# Editing an antibody Fv against a Thiothrix DUF3558 protein

The site on this DUF3558 domain-containing protein from Thiothrix posed a problem of mixed chemistry. Its strands exposed aliphatic side chains among polar ones, while the surrounding loops carried acids, amides, a basic group and tyrosine. A binder had to cover the nonpolar surface without stripping water from polar groups that it could not pair.

Target sequence: MKKYNKIFATVFFLTLLPLSACGKGATEPQAEKASEIKPVDVCNLLTQVEVDSLFGKSVGAGKPDSAVPHVQGCIWPATGIPSFILQVLPAPASVHSSIDPGESYQVIDLEGLGDQAAVAIQQANPQYGTATGVAILGLAKGDYMVTLSPVRLDIQESSPQFELLKKLANNAVQKL

Starting Fv: VH: EVQLVQSGPELKKPGASVKVSCKASGYYLFFGFMNWVRQAPGQGLEWMGWINLLDGDATYADDFKGRFVFSLDTSVSTAYLQISSLKAEDTAVYYCERESKTHNWGQGTLVTVSS VL: DIQVTQSPSSLSASVGDRVTITCITSTDIGNNFNWYQQKPGKVPKLLISGASNLQPGVPSRFSGSGSGTDFTLTISSLQPEDVATYYCLQHYSLPKTFGQGTKVEIK

Here is the predicted structure of the unmutated complex.
Amino acid sequence: MKKYNKIFATVFFLTLLPLSACGKGATEPQAEKASEIKPVDVCNLLTQVEVDSLFGKSVGAGKPDSAVPHVQGCIWPATGIPSFILQVLPAPASVHSSIDPGESYQVIDLEGLGDQAAVAIQQANPQYGTATGVAILGLAKGDYMVTLSPVRLDIQESSPQFELLKKLANNAVQKL
Amino acid sequence: EVQLVQSGPELKKPGASVKVSCKASGYYLFFGFMNWVRQAPGQGLEWMGWINLLDGDATYADDFKGRFVFSLDTSVSTAYLQISSLKAEDTAVYYCERESKTHNWGQGTLVTVSS
Amino acid sequence: DIQVTQSPSSLSASVGDRVTITCITSTDIGNNFNWYQQKPGKVPKLLISGASNLQPGVPSRFSGSGSGTDFTLTISSLQPEDVATYYCLQHYSLPKTFGQGTKVEIK
């Protein structure tokens, strides 16, 4: 399938996505469950001391992150490369399922935290160039879930930083 | 559920650039991998590469090194595919796809490159 | 790169027939292998992961078998709604590699 003589596309613009022919959306709009979550000052759900302890150094204030409708967040540090992300969203039916990204991760339920909690752990794969590490912790209580993503902190499940991460998740969700 | 919503179709001239967006609902854009898959009209699926949502590290298949750039903007939970110096052979549907239990594919973005 | 050879490129069968699609990889990939279905005008859909694990909501007439280098997708009793192009994918190592596709039609 080399690159010449394969330009069928000029006329093949007719049927696919995007769906042009039938203007109607096939699916009704979703229920407005997400409108049930009021604005939250996510960056104040954790103290600066708590965040600094996770980094092992002072990192300054976080920056609000409200890019996704109905998901509110905070990113640390406020400037430079994001390294820790805290988010608040409506409580899902299953925390385990909501943070299960599939093949490259193991999701482990965490006992004794909120109503439900789980952690997704990236699995090492030399063929992918990945290393083992905590990717995201989710904790639901009441109407809310918090997620804590140590995106560049290299936290291992066996480490003191993971125990701290669990404590911070609980502290954050209790303020909701 | 997580949904992936891609930007609309693009009609471009050779030599131009295009930036396809793939917006995720929810938080999981920050973990896992976002694959990019190309399908030229009437052709099969091609894996272009992926971007690690944890750190933004991108890996490209050999045919896509150079003019194709994956990126993230975590402030809008969006992955991007940018194609520079467009050629007629870049005419295709471009999908974002993400590992999950429900196997989340974007709806595809048709990019047409024509004089 | 791991090459994936999918056969046949197309087939035509009657409703109720058993349909078999084969993918062969250039090296042993264990079970790091998926099957996808793409119906006309639709986006691809994962049918089978891990060579043999049927995804939720996929009809039980679909099955996958094989490991190592030889992989098979079987539709035990072809139905009209199974008209599609089927793709296999190795994901043992990067770059991930799709098979060329098999277009399945009803006679």
């Amino acid at each position: 399938m080399k690159k010449y003589n394969k330009i069928f596309a000029t006329v093949f613009f007719l049927t696919l996505l995007p769906l042009s022919a039938c203007g109607k959306g096939a699916t009704e709009p979703q229920a407005e469950k997400a409108s049930e979550i009021k604005p939250v000052d996510v960056c104040n759900l954790l103290t600066q001391v708590e965040v600094d302890s996770l980094f092992g150094k002072s990192v300054g204030a976080g920056k609000p992150d409200s890019a996704v409708p109905h998901v509110q967040g905070c990113i640390w540090p406020a400037t430079g490369i994001p390294s820790f992300i805290l988010q608040v969203l409506p409580a899902p039916a299953s925390v385990h399922s909501s943070i299960d990204p599939g093949e490259s991760y193991q999701v482990i339920d965490l006992e004794g935290l909120g109503d439900q909690a789980a952690v997704a752990i990236q699995q090492a794969n030399p063929q992918y160039g990945t290393a083992t590490g905590v990717a995201i912790l989710g904790l639901a209580k009441g109407d809310y879930m918090v997620t804590l993503s140590p995106v560049r902190l290299d936290i291992q499940e066996s480490s003191p930083q993971f125990e701290l991460l669990k404590k911070l998740a609980n502290n954050a969700v209790q303020k909701l | 559920e997580v949904q992936l919503v891609q930007s609309g179709p693009e009609l471009k001239k050779p030599g131009a650039s295009v930036k396809v967006s793939c917006k995720a609902s929810g938080y999981y854009l920050f973990f896992g991998f976002m694959n990019w898959v190309r399908q030229a009209p009437g052709q099969g699926l091609e894996w272009m590469g992926w971007i690690n949502l944890l750190d933004g590290d991108a890996t490209y298949a050999d045919d896509f090194k150079g003019r194709f750039v994956f990126s993230l903007d975590t402030s809008v939970s969006t992955a991007y595919l940018q194609i520079s110096s467009l050629k007629a052979e870049d005419t295709a549907v471009y999908y974002c796809e993400r590992e999950s239990k429900t196997h989340n594919w974007g709806q595809g973005t048709l990019v047409t490159v024509s004089s | 790169d791991i090459q994936v050879t999918q056969s046949p490129s197309s087939l035509s069968a009657s409703v109720g027939d058993r349909v078999t699609i084969t993918c062969i990889t250039s090296t042993d990939i264990g079970n790091n292998f998926n099957w996808y279905q793409q119906k006309p005008g639709k986006v691809p859909k994962l049918l089978i992961s891990g060579a043999s694990n049927l995804q939720p909501g996929v009809p039980s007439r679909f099955s996958g078998s094989g490991s190592g280098t030889d992989f098979t997708l079987t539709i035990s009793s072809l139905q009209p709604e199974d008209v599609a192009t089927y793709y296999c994918l190795q994901h043992y190592s990067l770059p991930k590699t799709f098979g060329q596709g098999t277009k399945v039609e009803i006679k």

All structures and changes in binding described here came from computation, not experiment. Numbering is sequential along each chain. Binder residues are marked VH or VL, and unmarked residues belong to the target. Each mutant was compared with the template, the best design up to that point.

In the starting model, VH Tyr27, VH Phe30 and VH Phe31 lay on a largely nonpolar surface that included Ile85, Leu89, Pro101 and Ile136. VH Trp50 and VL Leu94 touched Tyr128, and VL Tyr92 rested against Gln127. VH Glu99 hydrogen-bonded to the Ser104 backbone but sat near the like charge of Glu103.

## VH W50F / VL H91Y

VH W50F / VL H91Y was predicted to be neutral, and the template was kept. In CDR-H2, the smaller VH Phe50 still packed against Tyr128. In CDR-L3, the backbone hydrogen bond from VL position 91 moved from Tyr128 to Gln127. As the pose shifted, VH Glu99 and VL Lys96 gained hydrogen bonds to Tyr128, so the mutant seemed to exchange one workable arrangement around this loop for another.

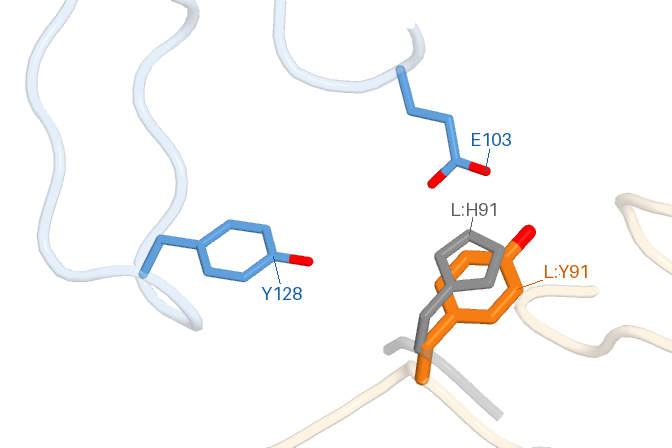
VL H91Y is shown near Glu103 and Tyr128, with the old side chain gray, the new one orange and target residues blue. Throughout, dashed lines are the polar contacts of just the one model drawn; a bond that most other predictions lack is treated as absent in the text.

## VL Y92S / VL L94Q

VL Y92S / VL L94Q came out behind in the prediction and was dropped. VL Tyr92 had packed against Gln127, and VL Leu94 against Tyr128. The mutant could not be placed reliably, so its contacts were unknown. Small or polar replacements plausibly covered this loop less well, though neither edit was tested alone.

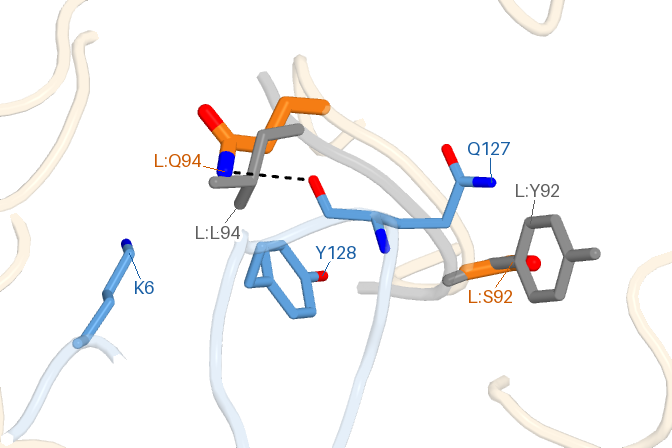
VL Y92S / VL L94Q is shown with Lys6, Gln127 and Tyr128.

## VH H103Y / VL H91K

VH H103Y / VL H91K was predicted to improve binding and became the template. VL Lys91 kept the backbone hydrogen bond to Tyr128 and added a salt bridge to Glu103, against which VH Glu99 now packed. A positive charge beside two neighboring carboxylates could have eased their repulsion. VH position 103, in CDR-H3, had no consistent target contact before or after. The lysine offered the clearer explanation, but the two edits were not separated.

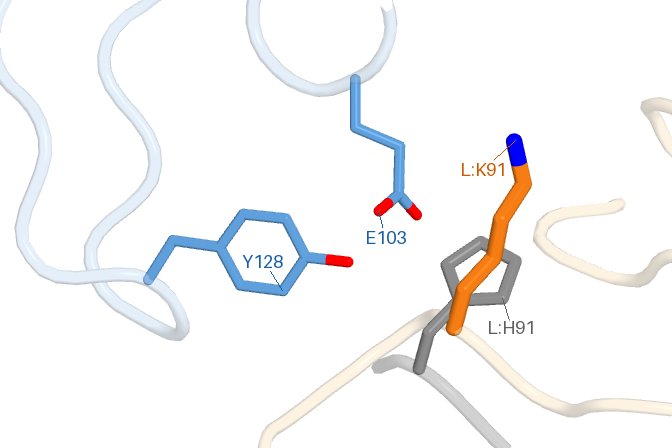
VL H91K is shown with Glu103 and Tyr128.

## VH Y28N / VH F30K

The CDR-H1 pair VH Y28N / VH F30K was predicted to be tolerated, with no gain, and was not retained. VH Tyr28 had only grazed the target, and VH Asn28 just brushed Gln87. VH Phe30 had packed against Ile85 and Gln87, whereas VH Lys30 formed a salt bridge with Asp65 in a shifted pose. The ion pair may have compensated for the lost packing.

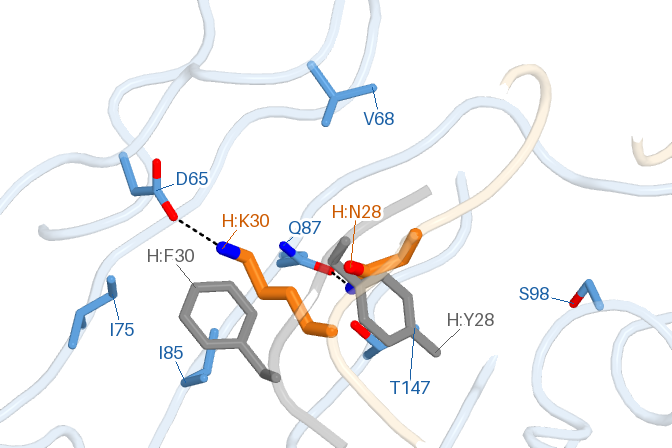
VH Y28N / VH F30K is shown among residues including Asp65, Ile85 and Gln87.

## VH L53G

VH L53G came out ahead in the prediction and was carried forward. VH Leu53, in CDR-H2, had made no stable contact, and the glycine only skimmed Val151. The gains appeared nearby as the pose adjusted: VH Asn52 hydrogen-bonded to Gln122, VH Leu54 packed against that same residue, and VH Phe33 reached Tyr105. Removing bulk or freeing the backbone probably let the loop settle more closely.

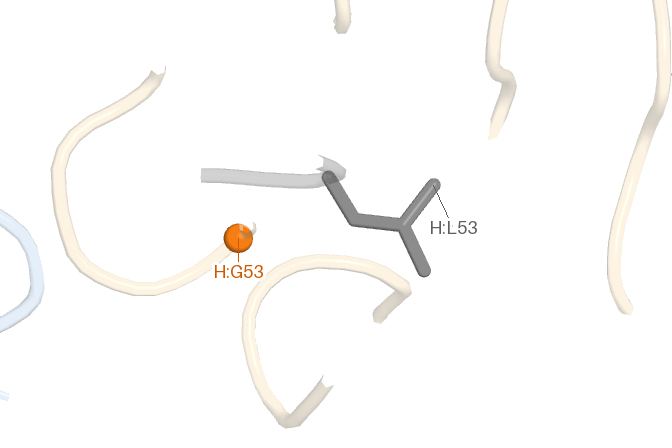
VH L53G is shown with no target residue near enough to be drawn.

## VH Y28R / VH F33R

VH Y28R / VH F33R was predicted to impair binding and was set aside. In this template, VH Tyr28 hydrogen-bonded to Asp65 and packed against Ile85 and Gln87, while the arginine found no lasting partner. VH Arg33 hydrogen-bonded to Ser104 but gave up the ring's packing against Ser104, Tyr105 and Thr130. CDR-H2 also lost contacts with Gln122 and Gly133. Either edit could have contributed, since both replaced a packed ring with a charge that formed no salt bridge.

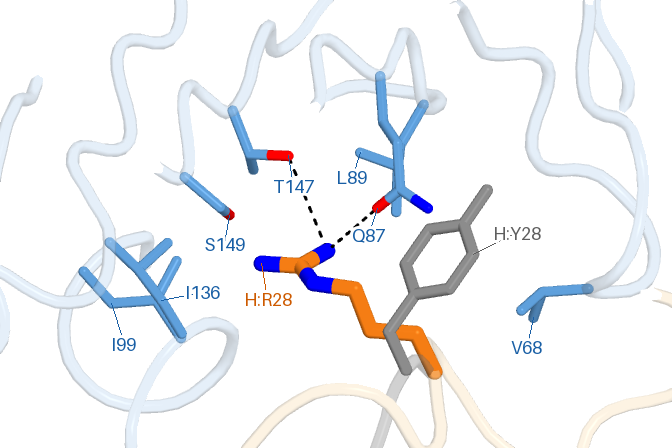
VH Y28R is shown among residues including Val68, Gln87, Leu89 and Ile136.

## VH F30K on the L53G template

By the computed score, VH F30K alone was far inferior, and the template stood. VH Phe30 now packed against Ile85, Ser149 and Val151, and the lysine mutant yielded no trustworthy pose. A charged amine would be costly to bury on that mostly nonpolar surface. The earlier tolerance had come with a different template, a second edit and a salt bridge to Asp65.

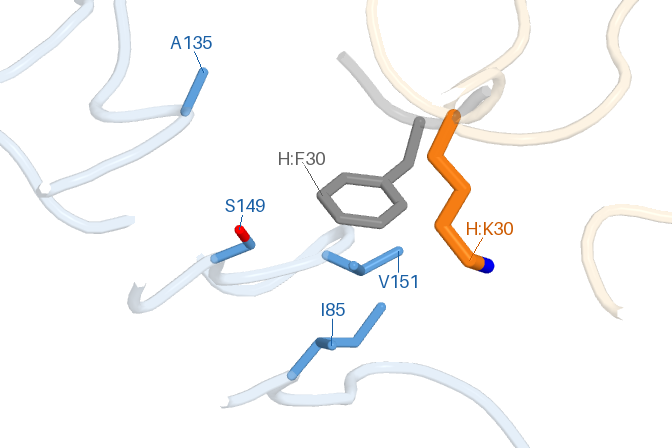
VH F30K is shown with Ile85, Ala135, Ser149 and Val151.

## VH G56F / VH S100G

VH G56F / VH S100G was predicted to be beneficial and became the new template. In CDR-H2, VH Gly56 had scarcely reached Arg152, but the phenylalanine packed against Ile81, Val151 and Arg152. An aromatic ring suits both aliphatic neighbors and the long arginine side chain. In CDR-H3, VH position 100 stayed in light contact with Pro101 and Gly102, while VH Lys101 gained a hydrogen bond to the Ser97 backbone and packing against Asp100. Either loop, or both, could have supplied the advantage.

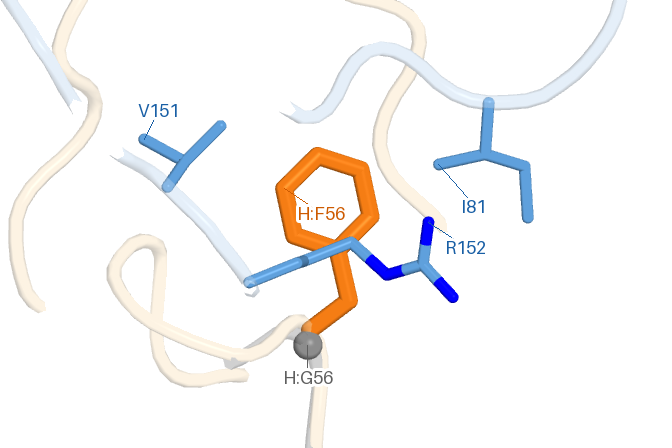
VH G56F is shown with Ile81, Val151 and Arg152.

## VH F30K on the G56F / S100G template

Here VH F30K was predicted to be severely damaging, and it was discarded. VH Phe30 had come to lie among Pro101, Tyr105, Ala135 and Ile136, whereas the lysine packed only against Val151. The pose shifted, and the contacts of VH Asn52 with Gln122 and VH Leu54 with Gly133 were lost. The amine apparently could not replace a ring in a hydrophobic patch that offered no countercharge.

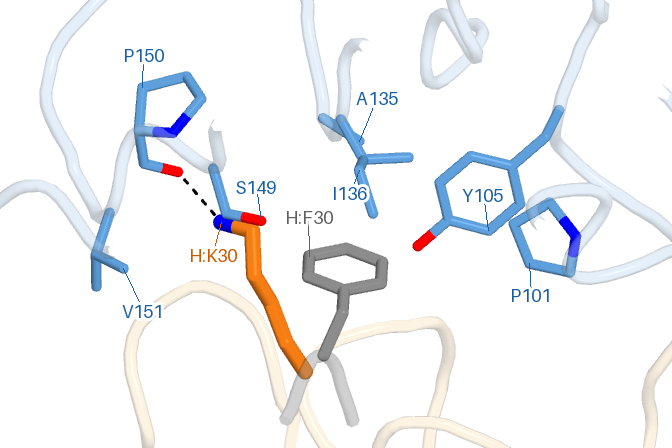
VH F30K is shown among residues including Pro101, Tyr105, Ala135 and Ile136.

## VH Y28T

VH Y28T left predicted binding about unchanged and was not adopted. VH Tyr28 now only brushed Val68 and Gln87, and the threonine kept a marginal contact with Val68. VH Tyr103 gained packing against Glu103 without a net benefit. The ring at VH position 28 therefore seemed dispensable in this template.

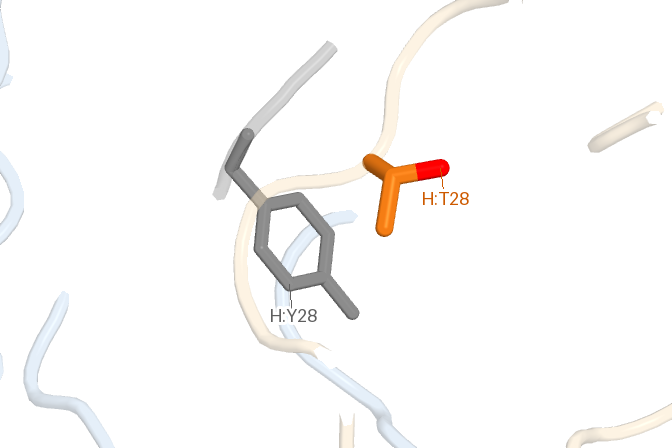
VH Y28T is shown with the old binder laid onto the new pose and no target residue close enough to draw.

## VH Y28N / VH D55S

VH Y28N / VH D55S was predicted to be deleterious, so the template remained. VH Asn28 gained a hydrogen bond to Gln87. VH Ser55 made a backbone hydrogen bond to Arg152, which the aspartate had only lightly touched. Meanwhile, VH Phe30 left Pro101, Tyr105 and Ala135, and VH Phe31 moved onto Pro101 and Ile136. The new hydrogen bonds brought no net gain, and the contacts did not establish which edit was responsible.

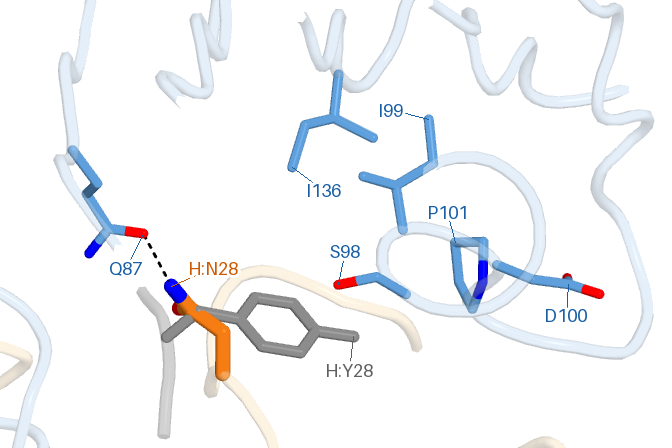
VH Y28N is shown among residues including Gln87, Ser98, Pro101 and Ile136.

## VH F30K / VL F33L

VH F30K / VL F33L came out far behind in the prediction and was rejected. The Fv adopted a different pose, with VH Lys30 merely grazing Ile85 and Gln87, away from the patch the phenylalanine had filled. VL position 33, in CDR-L1, had no consistent target contact with either side chain. VH F30K alone had caused a large predicted loss on this template, so it was probably sufficient to explain this one.

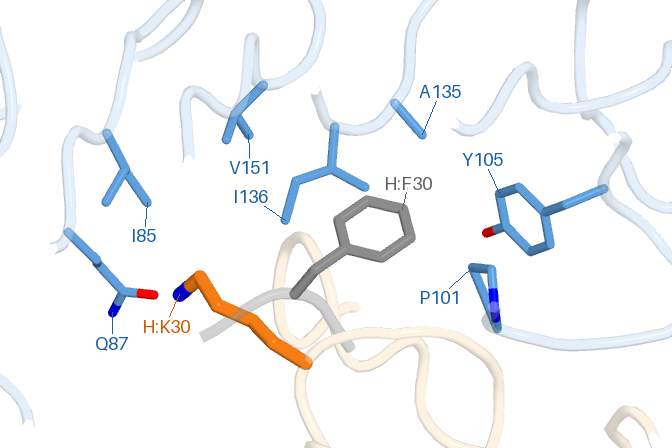
VH F30K is shown among residues including Ile85, Gln87, Pro101 and Tyr105.

## VH Y28N / VH F33R

VH Y28N / VH F33R was inferior by the computed score and went no further. VH Asn28 again hydrogen-bonded to Gln87. VH Arg33 made a hydrogen bond to Ser104 in place of the ring's broad packing against Ser104, Tyr105, Gln122 and Thr130, and VH Phe30 slid toward Ile85 and Gln87. Since VH position 28 had accepted threonine, the arginine was the likelier cause, although it was never tested alone.

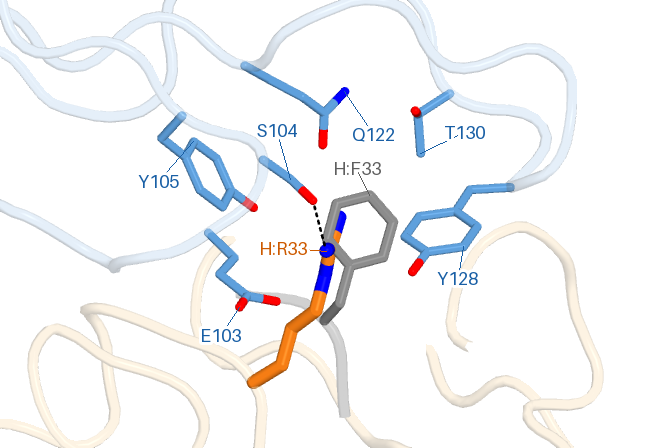
VH F33R is shown among residues including Ser104, Tyr105, Gln122 and Thr130.

## VH L54Q

VH L54Q was predicted to impair binding and was not kept. VH Leu54 had packed against Gln122, Gly133 and Ala135 and made a backbone-to-backbone hydrogen bond with Arg152. The glutamine still touched Gln122 and Ala135 and hydrogen-bonded to the Val134 backbone, but lost the Gly133 and Arg152 contacts. VH Phe30 was also displaced. A branched nonpolar side chain seemed to fit here better than an amide, even one that found a partner.

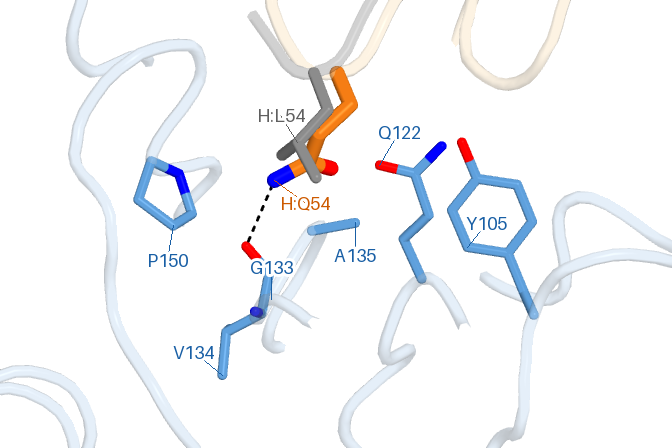
VH L54Q is shown among residues including Gln122, Gly133, Val134 and Ala135.

## VH F30K / VH F33R

VH F30K / VH F33R was predicted to be strongly deleterious and was dropped. In a different pose, VH Lys30 hydrogen-bonded to Gln87 and Thr147, and VH Arg33 to Ser104. These bonds apparently could not repay the loss of the two rings that had packed against Tyr105 and its neighbors.

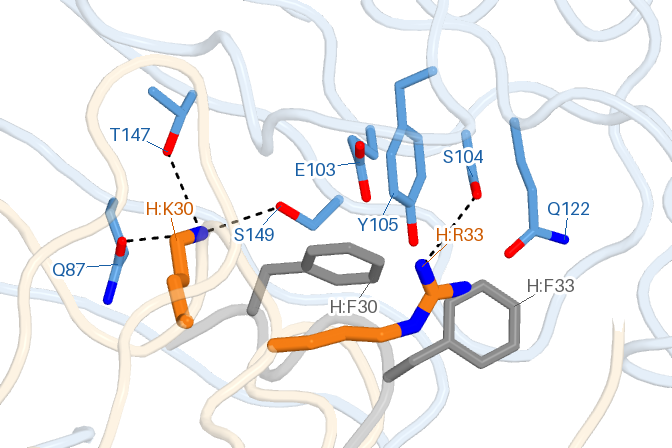
VH F30K / VH F33R is shown among residues including Gln87, Ser104, Tyr105 and Thr147.

## VH R98H

VH R98H, at the base of CDR-H3, was neutral in the prediction and left the template in place. The arginine had only grazed Pro101, and the histidine made no persistent contact. VH Phe30 moved from Pro101, Tyr105 and Ala135 to Ile85 and Ser149, while VH Phe31 gained Ile136. Displacement of VH Phe30 was thus not always costly, so it could not by itself explain the earlier losses.

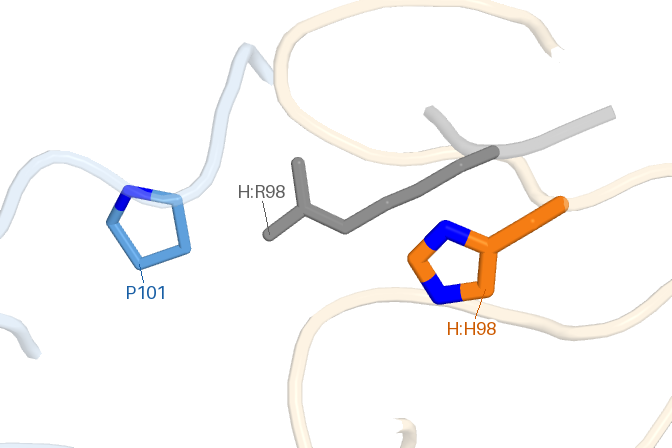
VH R98H is shown with Pro101.

## The resulting design

The best design combined VH L53G / G56F / S100G / H103Y with VL H91K. It came out far ahead of the starting Fv in the prediction, and its interface was modelled with confidence.

Final Fv: VH: EVQLVQSGPELKKPGASVKVSCKASGYYLFFGFMNWVRQAPGQGLEWMGWINGLDFDATYADDFKGRFVFSLDTSVSTAYLQISSLKAEDTAVYYCEREGKTYNWGQGTLVTVSS VL: DIQVTQSPSSLSASVGDRVTITCITSTDIGNNFNWYQQKPGKVPKLLISGASNLQPGVPSRFSGSGSGTDFTLTISSLQPEDVATYYCLQKYSLPKTFGQGTKVEIK

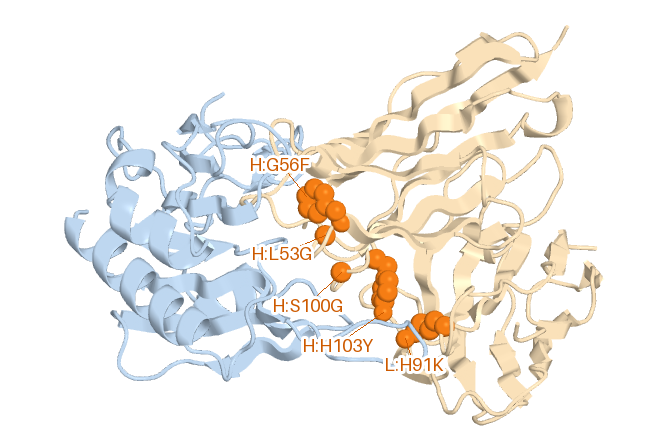
The whole final complex is shown with the target pale blue, the binder pale orange and the side chains that differ from the start as orange spheres.

## What the target wants from a binder

The predictions favored an aromatic and aliphatic core: VH Phe30 on Pro101, Tyr105, Ala135 and Ile136, VH Phe33 across Ser104, Tyr105, Gln122 and Thr130, and VH Leu54 against Gly133 and Ala135. Glycine at VH position 53 was preferred to leucine, and it accompanied the hydrogen bond from VH Asn52 to Gln122. VH Phe56, introduced together with VH Gly100, extended the packing to Ile81, Val151 and Arg152.

On the polar side, the favored design met Glu103 with a salt bridge from VL Lys91 and a hydrogen bond from VH Tyr103, although VH Glu99 remained close by. VH Lys101 bonded to Ser97. Bulky side chains at VL positions 92 and 94, with an aromatic at VH position 50, covered Gln127 and Tyr128. VH positions 28 and 98 each tolerated an edit without gain.

The predictions argued against lysine at VH position 30 once CDR-H2 had been edited, against glutamine at VH position 54 and, less conclusively, against arginine at VH position 33 or small or polar residues at both VL positions 92 and 94. New charges fared best where they met an opposite charge, and added hydrogen bonds did not appear to make up for lost core packing.